The surface that the binder covered on sirohydrochlorin cobaltochelatase from Saccharolobus islandicus centered on a helix rich in charged residues, the loop that follows it and an adjoining strand. A further loop and helix formed its rim. The binder was an antibody Fv, with heavy (HC) and light (LC) chain variable domains. All structures described here were computed models, and the binding outcomes drawn from them are predictions rather than measurements.

Target sequence: MLGVLLVLHGSKIPEWKDVGIKYAEYLSRYFNLVEFGFLEFNKPTLSEALSNLLAKGANKIVVVPLLFATGTHFKRDIPRLLGIDGDEKKIQYMGKEIEIIIADPLGFDEKIGEVLVKRVNETYNKNY

Starting design: VH: EVTLKESGPALVKPTQTLTLTCTFSGFSLATQPFKAGWIRQPPGKALEWLANIYSDDLKFYNPSLKNRLTISKDTSKNQVVLTMTNMDPVDTATYYCARKGVTSFDVWGQGTMVTVSS VL: DIQMTQSPSSLSASVGDRVTITCLASEDVSSYLAWYQQKPGKAPKLLIYAASILQSGVPSRFSGSGSGTDYTLTISSLQPEDFATYYCQQLYDDPYTFGGGTKVEIK

This is the structural model for those sequences.
């Protein structure tokens, strides 16, 4: 049973948190078991979100970071907060064997580039 | 535009089995992931969640009603079906189907009133 | 089961008033909380999801706030069309329980 864990950075600014949650709702149109978890500032935490997926019967987890790039902090902190080593291994959770794989962050993608072009055009057309 | 519509009997006698059907429009249950649920509301009272079904046939039931409820899907008819056994006058309510997201039910049918009476 | 205690059960207010409705969860629901509006004889309509996110097409006079166990729906300037009953719902853990509702009457 596939579970999707969307990783959000979190923020003390509510608007930034809310945008991340909107992407979780978007993913829920394509995948059945979707939860979101925050690295800092907000609830649920990554471990709480993972526990929620497992409680609903997920046993193959894809962890999806809503972040643009990997860094040392990112590559180390997500596995640590989930209680796994960074080698995408099977782990034991409450007597069950669970598979967890961390997907790459967004990076460069032409679809993201298209959104940037759209923002430039919309702003230019409204103001100039 | 996704819309949902409930159908089923308006009147059911005590001990009978109720079968309700929720028909989706503007969305194909056969080709797209979905999460659907049933909620009821007795006249003048609060809403009560009954059951969910997901497209991969994962099912969840309200524990207080678990032995009386069966949720299923018929993707060829674009329908989700709720069956509730051993109906009683206290089960008189409006029954809604709704689409579930992560943190809400975002699309609701209009509801169907079911009266359980001798 | 997570119990949702909603208050007040009813209130009366004038057009233009600020209205607040509270919802208390018996356990931390981590912002897995929705607010619905229901007019007589109609289905519930989603107003707010994830405690604070306004559903598309909902007027900006509606807002949600809170975290943990304590959540609030606010109508900043009550309008005649806001006569309705309002419900909260937690979606953190099944059974996905609703509050008892708040009936808002306009003087």
């Amino acid at each position: 049973m596939l579970g999707v864990l969307l990783v959000l950075h979190g923020s003390k600014i509510p608007e930034w948190k809310d945008v991340g949650i909107k992407y979780a709702e978007y993913l829920s149109r394509y995948f059945n078991l979707v939860e979101f978890g925050f690295l800092e500032f907000n609830k649920p935490t990554l471990s709480e979100a993972l526990s929620n997926l497992l409680a609903k019967g997920a046993n193959k987890i894809v962890v999806v970071p809503l972040l643009f790039a990997t860094g040392t902090h990112f590559k180390r902190d997500i596995p640590r907060l989930l209680g796994i080593d960074g080698d995408e291994k099977k782990i034991q959770y409450m007597g069950k064997e669970i598979e967890i794989i961390i997907a790459d962050p967004l990076g460069f993608d032409e679809k993201i580039g298209e959104v940037l072009v759209k923002r430039v055009n919309e702003t230019y057309n409204k103001n100039y | 535009e996704v819309t949902l519509k409930e159908s089923g009997p308006a009147l059911v006698k005590p001990t009978q089995t109720l079968t309700l059907t929720c028909t989706f429009s503007g969305f194909s249950l056969a080709t797209q992931p979905f999460k659907a649920g049933w909620i009821r509301q007795p006249p003048g009272k609060a809403l009560e969640w009954l059951a969910n079904i997901y497209s991969d046939d994962l099912k969840f039931y309200n524990p207080s009603l678990k032995n009386r409820l069966t949720i299923s899907k018929d993707t060829s008819k674009n329908q989700v079906v709720l069956t509730m056994t051993n109906m009683d006058p206290v089960d008189t309510a409006t029954y809604y189907c709704a689409r579930k997201g992560v943190t809400s039910f975002d699309v609701w049918g209009q509801g169907t009133m079911v009266t359980v009476s001798s | 089961d997570i119990q949702m205690t909603q208050s007040p059960s009813s209130l009366s207010a004038s057009v233009g008033d600020r209205v607040t409705i509270t919802c208390l969860a018996s356990e931390d629901v981590s912002s897995y909380l929705a607010w619905y509006q229901q007019k007589p004889g109609k289905a519930p309509k989603l107003l707010i999801y994830a405690a604070s996110i306004l559903q598309s097409g909902v007027p900006s006079r509606f807002s949600g706030s809170g975290s943990g166990t304590d959540y609030t729906l606010t109508i900043s300037s009550l309008q005649p069309e806001d006569f309705a009953t309002y419900y909260c719902q937690q979606l953190y853990d099944d059974p996905y329980t609703f509050g008892g509702g708040t009936k808002v009457e306009i003087k």

Numbering is sequential along each chain and follows no antibody scheme. Binder residues carry HC or LC, and residues without a chain label belong to the target. Each round was compared with the current lead, initially the starting design.

## Round 1: HC D56N

HC D56, in CDR-H2, lay against target N32 and hydrogen-bonded to it. Mutation to asparagine left predicted affinity essentially unchanged. The amide still touched N32 without that bond, while HC S55 gained a backbone hydrogen bond to N32, possibly compensating. The starting design remained the current lead.

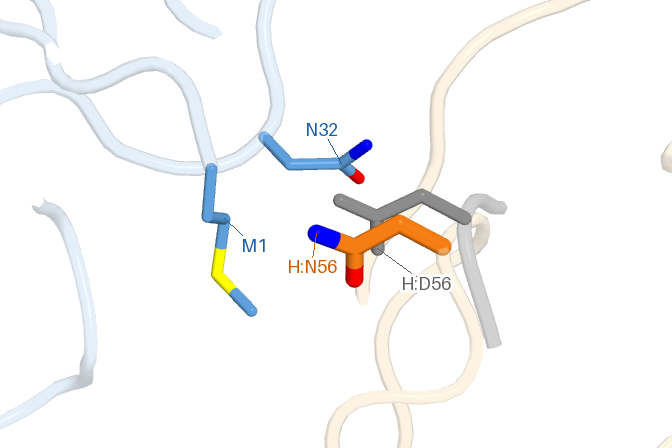
HC D56N beside target M1 and N32, with the old side chain gray, the new one orange and target residues blue. Each close-up shows one of several predicted models, with close polar atoms joined by dashes; the text goes by what most predictions agree on, which may be fewer bonds.

## Round 2: HC P33E

Glutamate replaced HC P33, a CDR-H1 residue resting on Y30 at the end of the target helix. No appreciable change in binding was predicted, and the mutation was set aside. The glutamate kept the Y30 contact and hydrogen-bonded to N32, perhaps only repaying the cost of drawing a charge out of water.

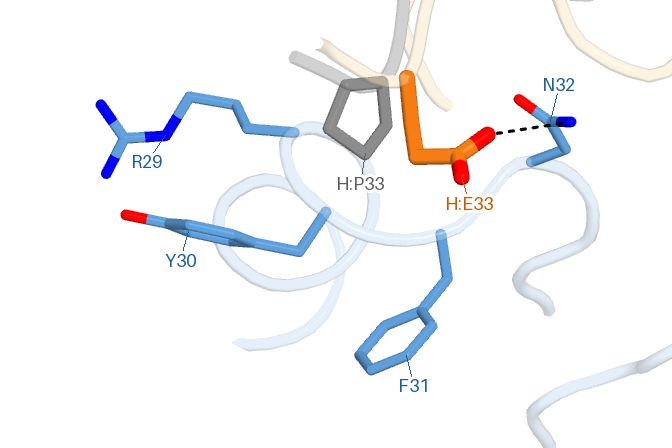
HC P33E with target R29, Y30, F31 and N32.

## Round 3: HC L58D/D106L and LC S52D

Before mutation, HC L58 touched target L33, LC S52 hydrogen-bonded to D18, and HC D106 had no lasting partner on the target. The combination brought a large predicted loss and was discarded. No reliable bound arrangement emerged. Placing carboxylates beside hydrophobic L33 and acidic D18 could have been costly, but the individual effects were not separated.

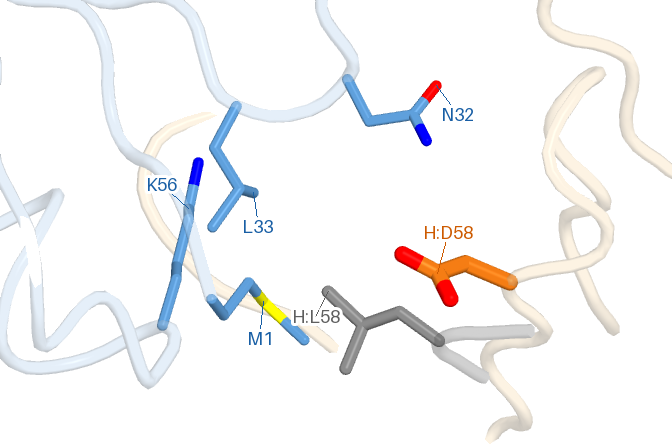
HC L58D with target M1, N32, L33 and K56.

## Round 4: HC Y54L and LC Y96T

Two tyrosines gave way to smaller residues: HC Y54, which covered N32 and L33, and LC Y96, which only grazed K56. Predicted affinity decreased, so both tyrosines stayed. The complex could not be modeled with confidence. Losing a broad aromatic face over N32 and L33 was a plausible cause, although the LC mutation may have contributed.

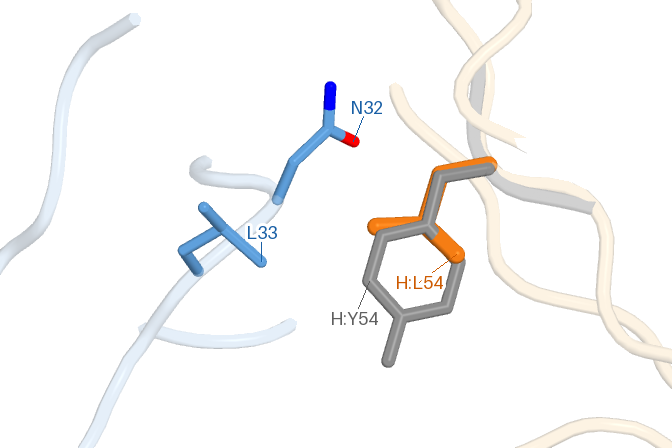
HC Y54L beside target N32 and L33.

## Round 5: HC R99D and LC S30L/A50W

This round reversed the charge of HC R99, which made no consistent target contact, and enlarged LC S30, next to K43 and P44, and LC A50, against I21. The set was predicted to weaken binding greatly and was dropped. The binder's placement became uncertain. Tryptophan may have been too large for the space beside I21, or the charge reversal may have disturbed CDR-H3.

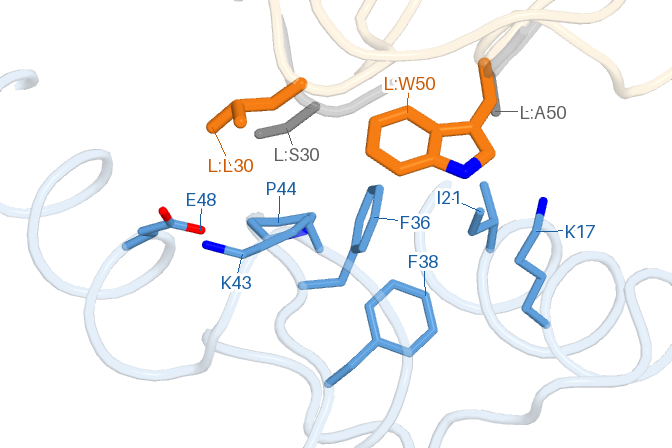
LC S30L/A50W among target residues including I21, F36, K43 and P44.

## Round 6: LC S30Y

LC S30, lying against the target loop at K43 and P44, became tyrosine. Predicted binding held about level, and serine was retained. The ring kept both neighbors and reached E48, but HC T103 lost contact with F36 and LC Y32 with P44. Extra contact at the rim seemed to be offset elsewhere.

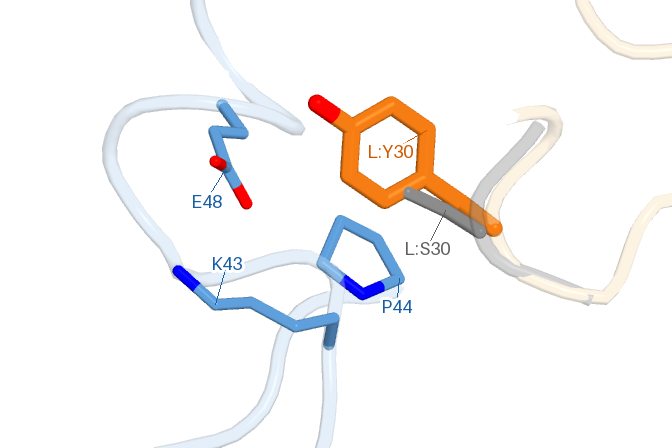
LC S30Y with target K43, P44 and E48.

## Round 7: HC D106L

HC D106, a CDR-H3 residue without a steady target partner, was now changed to leucine alone. This was expected neither to help nor to hurt, and it was not kept. The leucine also stayed off the target, while small contact changes elsewhere ran in both directions. By itself, this mutation could not account for round 3.

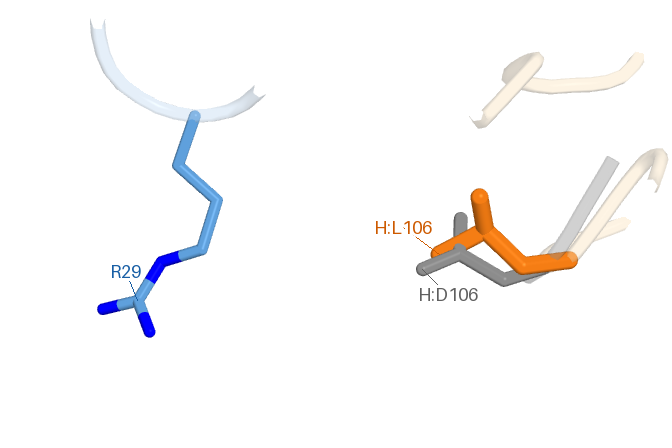
HC D106L and target R29.

## Round 8: LC D93N/D94T

Neutral polar residues replaced LC D93 and LC D94 in CDR-L3, neither of which consistently touched the target. Predicted affinity scarcely moved, and the current lead stood. The replacements were equally uninvolved, suggesting that these charges mattered little to recognition.

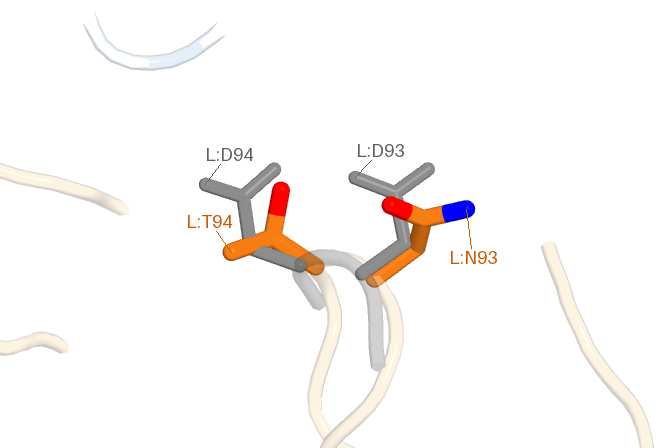
LC D93N/D94T, with no target residue close enough to be drawn.

## Round 9: LC Y32W/A50Y

Larger aromatics replaced LC Y32, which hydrogen-bonded to E35 and lay against E35, F36 and P44, and LC A50, the neighbor of I21. Predicted affinity decreased sharply, and the pair was rejected. No trustworthy model of the complex resulted. Tryptophan lacks the tyrosine hydroxyl, and crowding at I21 would also fit round 5, but neither explanation was tested alone.

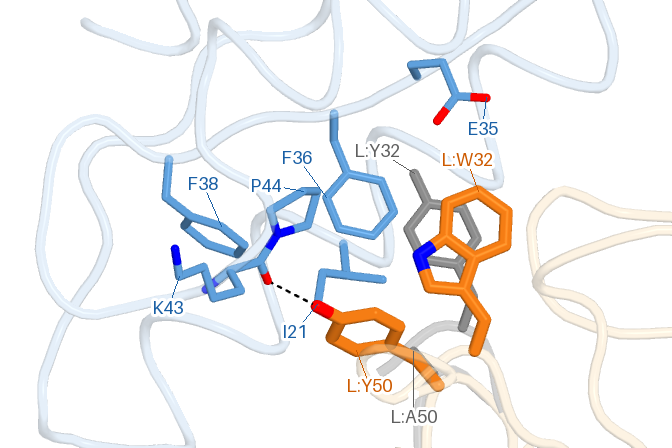
LC Y32W/A50Y among target residues including I21, E35, F36 and P44.

## Round 10: HC G101L

HC G101 in CDR-H3, which only brushed E25 and S28, was mutated to leucine. The prediction was much the same as for the current lead, which kept its glycine. Leucine skimmed E25, S28 and R29, apparently too loosely to bury much surface. A new salt bridge between LC D28 and K43 brought no evident benefit.

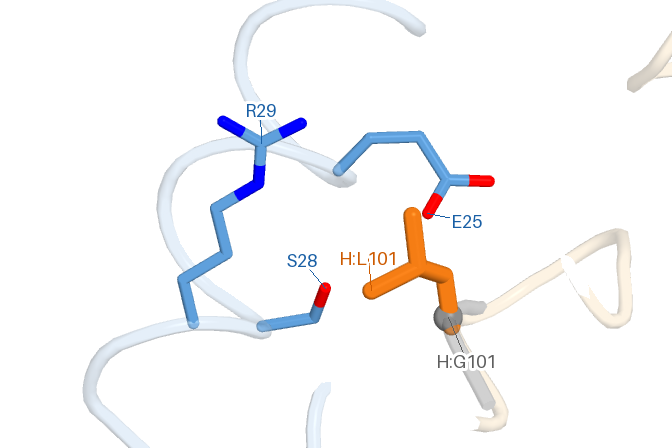
HC G101L with target E25, S28 and R29.

## Round 11: HC K35A

Alanine replaced HC K35, which touched N32 and hydrogen-bonded to the target backbone at S28 and F31. This single mutation caused a large predicted loss, and lysine stayed. The model no longer settled on a dependable binding geometry. Backbone carbonyls near the end of a helix are good partners for an ammonium group, so the lysine probably served as an anchor.

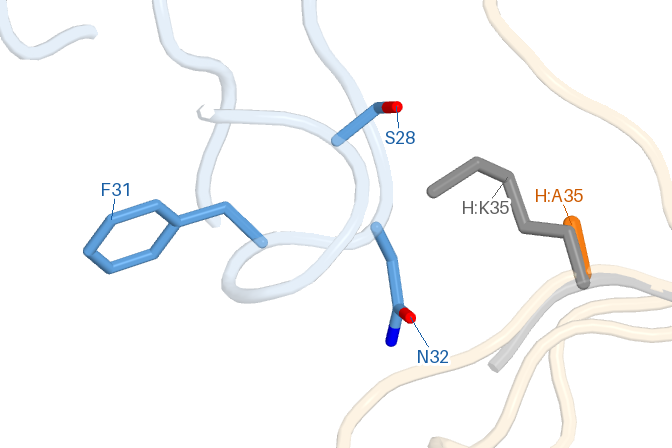
HC K35A beside target S28, F31 and N32.

## Round 12: HC D56N/V102I and LC S52D

HC V102 sat between helix and strand, touching E25, V34 and F36, with its backbone hydrogen-bonded to E25. It was mutated along with HC D56 and LC S52, the hydrogen-bond partners of N32 and D18, respectively. Together the changes were predicted to strengthen binding, and the variant became the current lead.

HC I102 preserved the valine's contacts and also reached A24 and S28, suggesting that its extra carbon filled spare room. LC D52 formed a salt bridge with K17, though close to the like charge of D18. Around N32, HC N56 and HC S55 behaved as in round 1. Since HC D56N alone had been neutral, the other mutations were likelier contributors, in unknown shares.

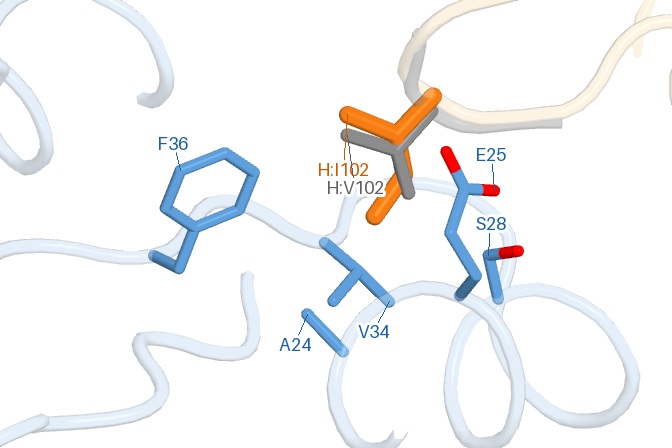
HC V102I with target A24, E25, S28, V34 and F36.

## Round 13: HC P33V/R99Y

Valine replaced HC P33, which rested on Y30, and tyrosine replaced HC R99, which had no regular target contact. Predicted affinity increased, and both entered the current lead. HC V33 spread across R29, Y30, F31 and N32, whereas HC Y99 only grazed R29. HC N56 gained a backbone hydrogen bond to N32 as HC K35 ceased packing there. A closer fit around the helix end was a plausible explanation, though this round did not separate the mutations.

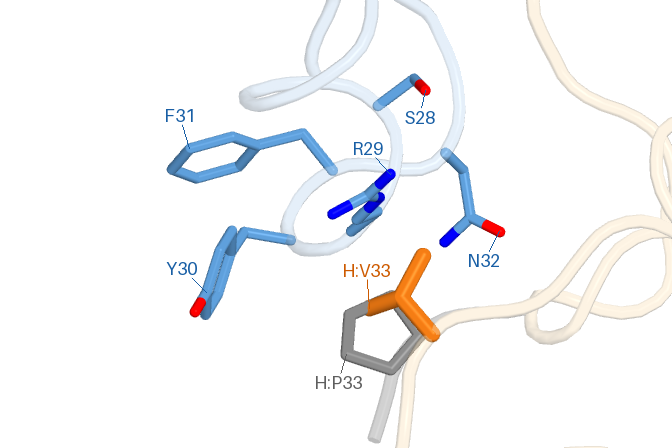
HC P33V with target S28, R29, Y30, F31 and N32.

## Round 14: HC N56V

HC N56, which touched N32 and made a backbone hydrogen bond to it, became valine. The change was expected to hurt binding and was not adopted. Valine preserved both interactions and added M1, so the contacts did not explain the loss. The similar results for aspartate and asparagine hinted at a preference for a small polar residue.

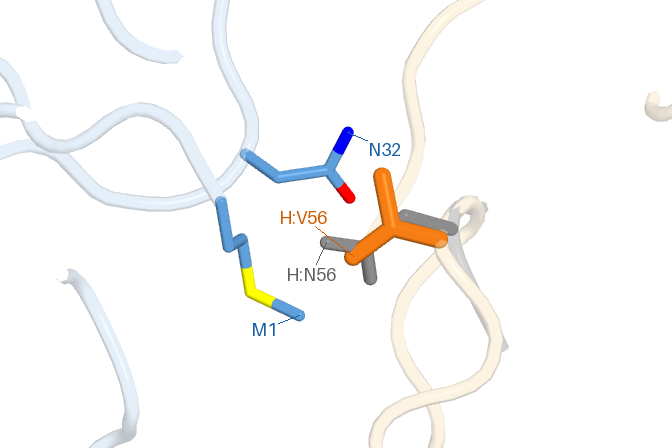
HC N56V beside target M1 and N32.

## Round 15: HC I102V and LC Y92Q

HC I102, nestled among A24, E25, S28, V34 and F36, reverted to valine, while LC Y92, in faint contact with E48 and N52, became glutamine. A predicted loss followed, leaving the current lead in place. Valine held E25 and F36 but gave up A24, S28 and V34, and the glutamine only brushed N52. HC D106 also came near the like charge of E25. Poorer filling between helix and strand would agree with round 12, although the LC mutation could have contributed.

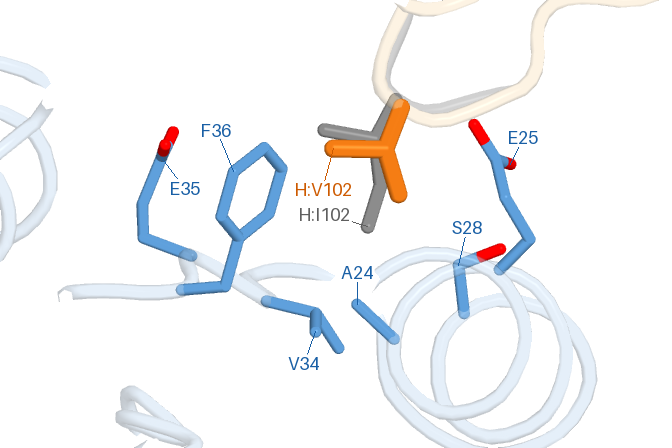
HC I102V with target A24, E25, S28, V34, E35 and F36.

## Round 16: HC V33P

HC V33, in contact with R29 through N32, returned to proline while HC Y99 remained. Binding was predicted to weaken greatly, so valine was kept. Proline still touched R29, Y30 and F31 but missed N32. HC K35 lost its bond to the S28 backbone, HC Y54 its contact with N32, and HC S55 its backbone bond to N32. This reversion isolated the value of valine in the current lead. Proline's constrained ring may have displaced neighboring contacts, but as glutamate had offered no gain, valine's compact branched shape probably mattered too.

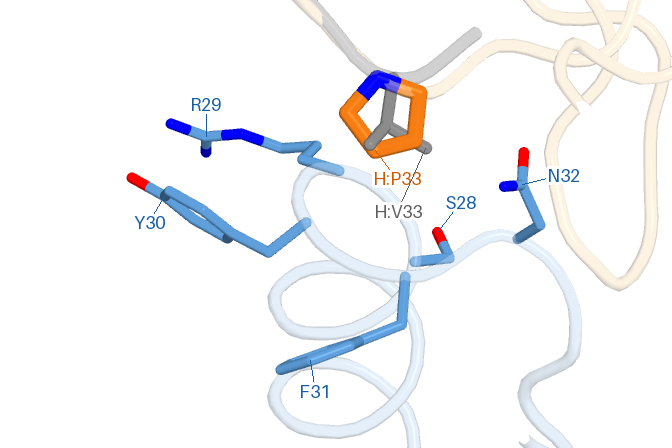
HC V33P with target S28, R29, Y30, F31 and N32.

## Round 17: HC G101L

HC G101, now only grazing E25, was again mutated to leucine. The result was a predicted gain, and this variant became the current lead. Leucine settled against R29, HC D106 formed a salt bridge with that arginine, and HC K35 added a hydrogen bond to S28. The same mutation had been neutral in round 10, so the intervening changes probably allowed leucine to meet the arginine's hydrocarbon stem while aspartate paired with its charge.

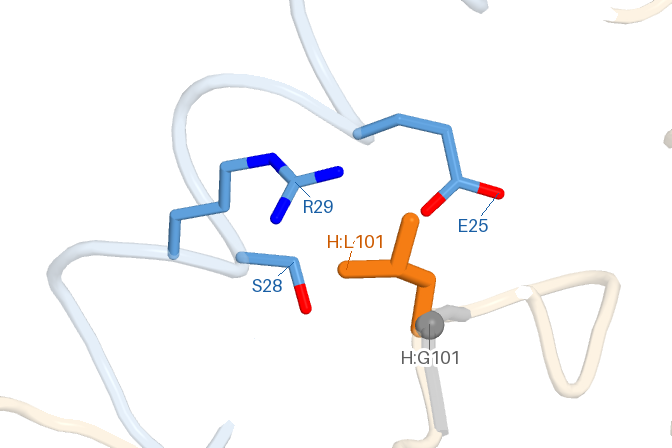
HC G101L beside target E25, S28 and R29.

## Round 18: LC D94L

Leucine replaced LC D94, which had no persistent target contact. Predicted affinity stayed about the same, and aspartate was retained. Leucine found no partner either, while HC K35 gained packing against S28 and HC L58 lost it against L33. As in round 8, the position seemed peripheral.

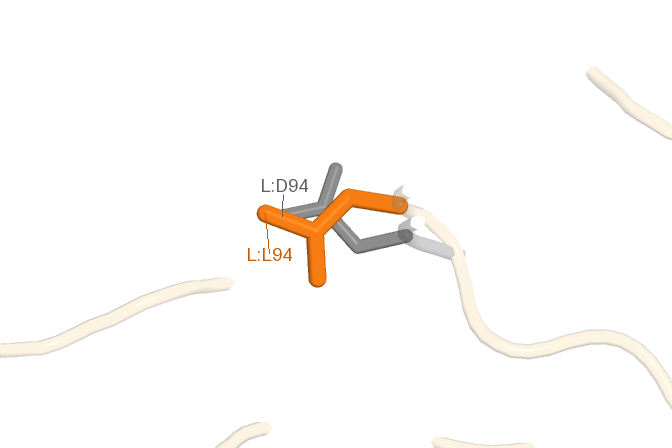
LC D94L, with no target residue near enough to be shown.

## Round 19: HC A36V

HC A36, adjacent to HC K35 but without steady target contact, became valine. No meaningful change in binding was predicted, and the current lead stood. Valine also stayed clear of the target. HC K35 gained a bond to the N32 backbone and LC Y49 lost contact with E25, changes that may have balanced.

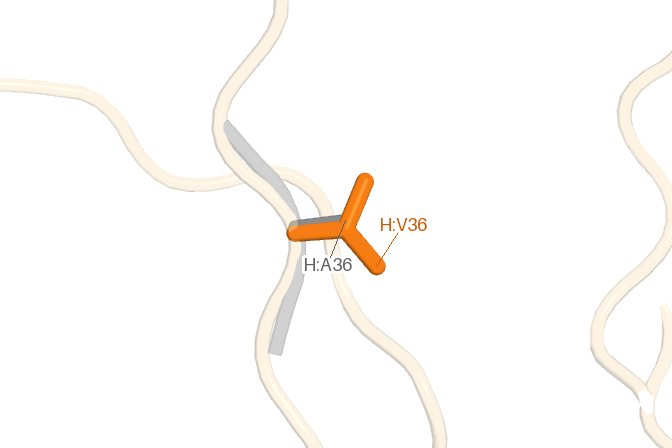
HC A36V, with no target residue close enough to appear.

## The resulting design

The best design overall came from round 17 and carried HC P33V/D56N/R99Y/G101L/V102I and LC S52D. Its interface was modeled with confidence, and it showed a large predicted gain over the start.

Final design: VH: EVTLKESGPALVKPTQTLTLTCTFSGFSLATQVFKAGWIRQPPGKALEWLANIYSNDLKFYNPSLKNRLTISKDTSKNQVVLTMTNMDPVDTATYYCAYKLITSFDVWGQGTMVTVSS VL: DIQMTQSPSSLSASVGDRVTITCLASEDVSSYLAWYQQKPGKAPKLLIYAADILQSGVPSRFSGSGSGTDYTLTISSLQPEDFATYYCQQLYDDPYTFGGGTKVEIK

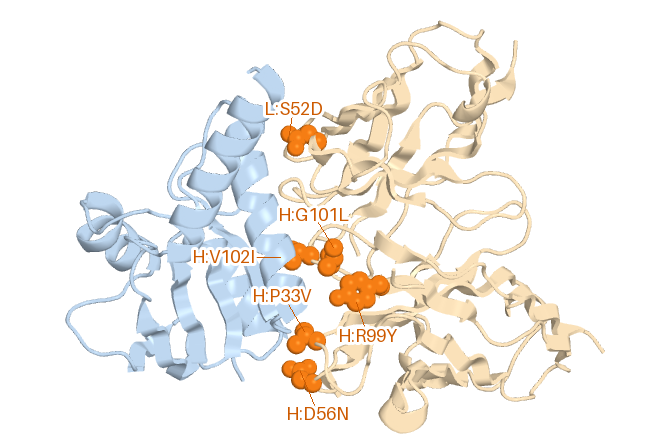
The whole final complex, with the target pale blue, the binder pale orange and side chains that differ from the start as orange spheres.

## What the target favors

The predictions favored a close fit around the end of the target helix, from S28 to N32. Single mutations gave the clearest support to HC K35 as a hydrogen-bond donor to the target backbone, HC V33 as a compact hydrophobic neighbor, and HC L101 against R29, where HC D106 supplied an opposite charge. The leucine was expected to help only once other mutations were in place. Beside N32, a small polar residue at HC 56 was preferred to valine.

Combined mutations suggested, less firmly, isoleucine at HC 102 between helix and strand, aromatic HC Y54 and hydrophobic HC L58 over L33, LC Y32 at E35, and small LC A50 against I21. Aspartate at LC 52 was compatible with a predicted gain when it paired with K17.

The predictions argued against removing the HC K35 side chain or restoring proline at HC 33, and against combinations that put bulkier rings at LC 32 or LC 50, or an acid at HC 58. Changes away from the contact surface, at LC 93, LC 94 and HC 36, offered no predicted benefit.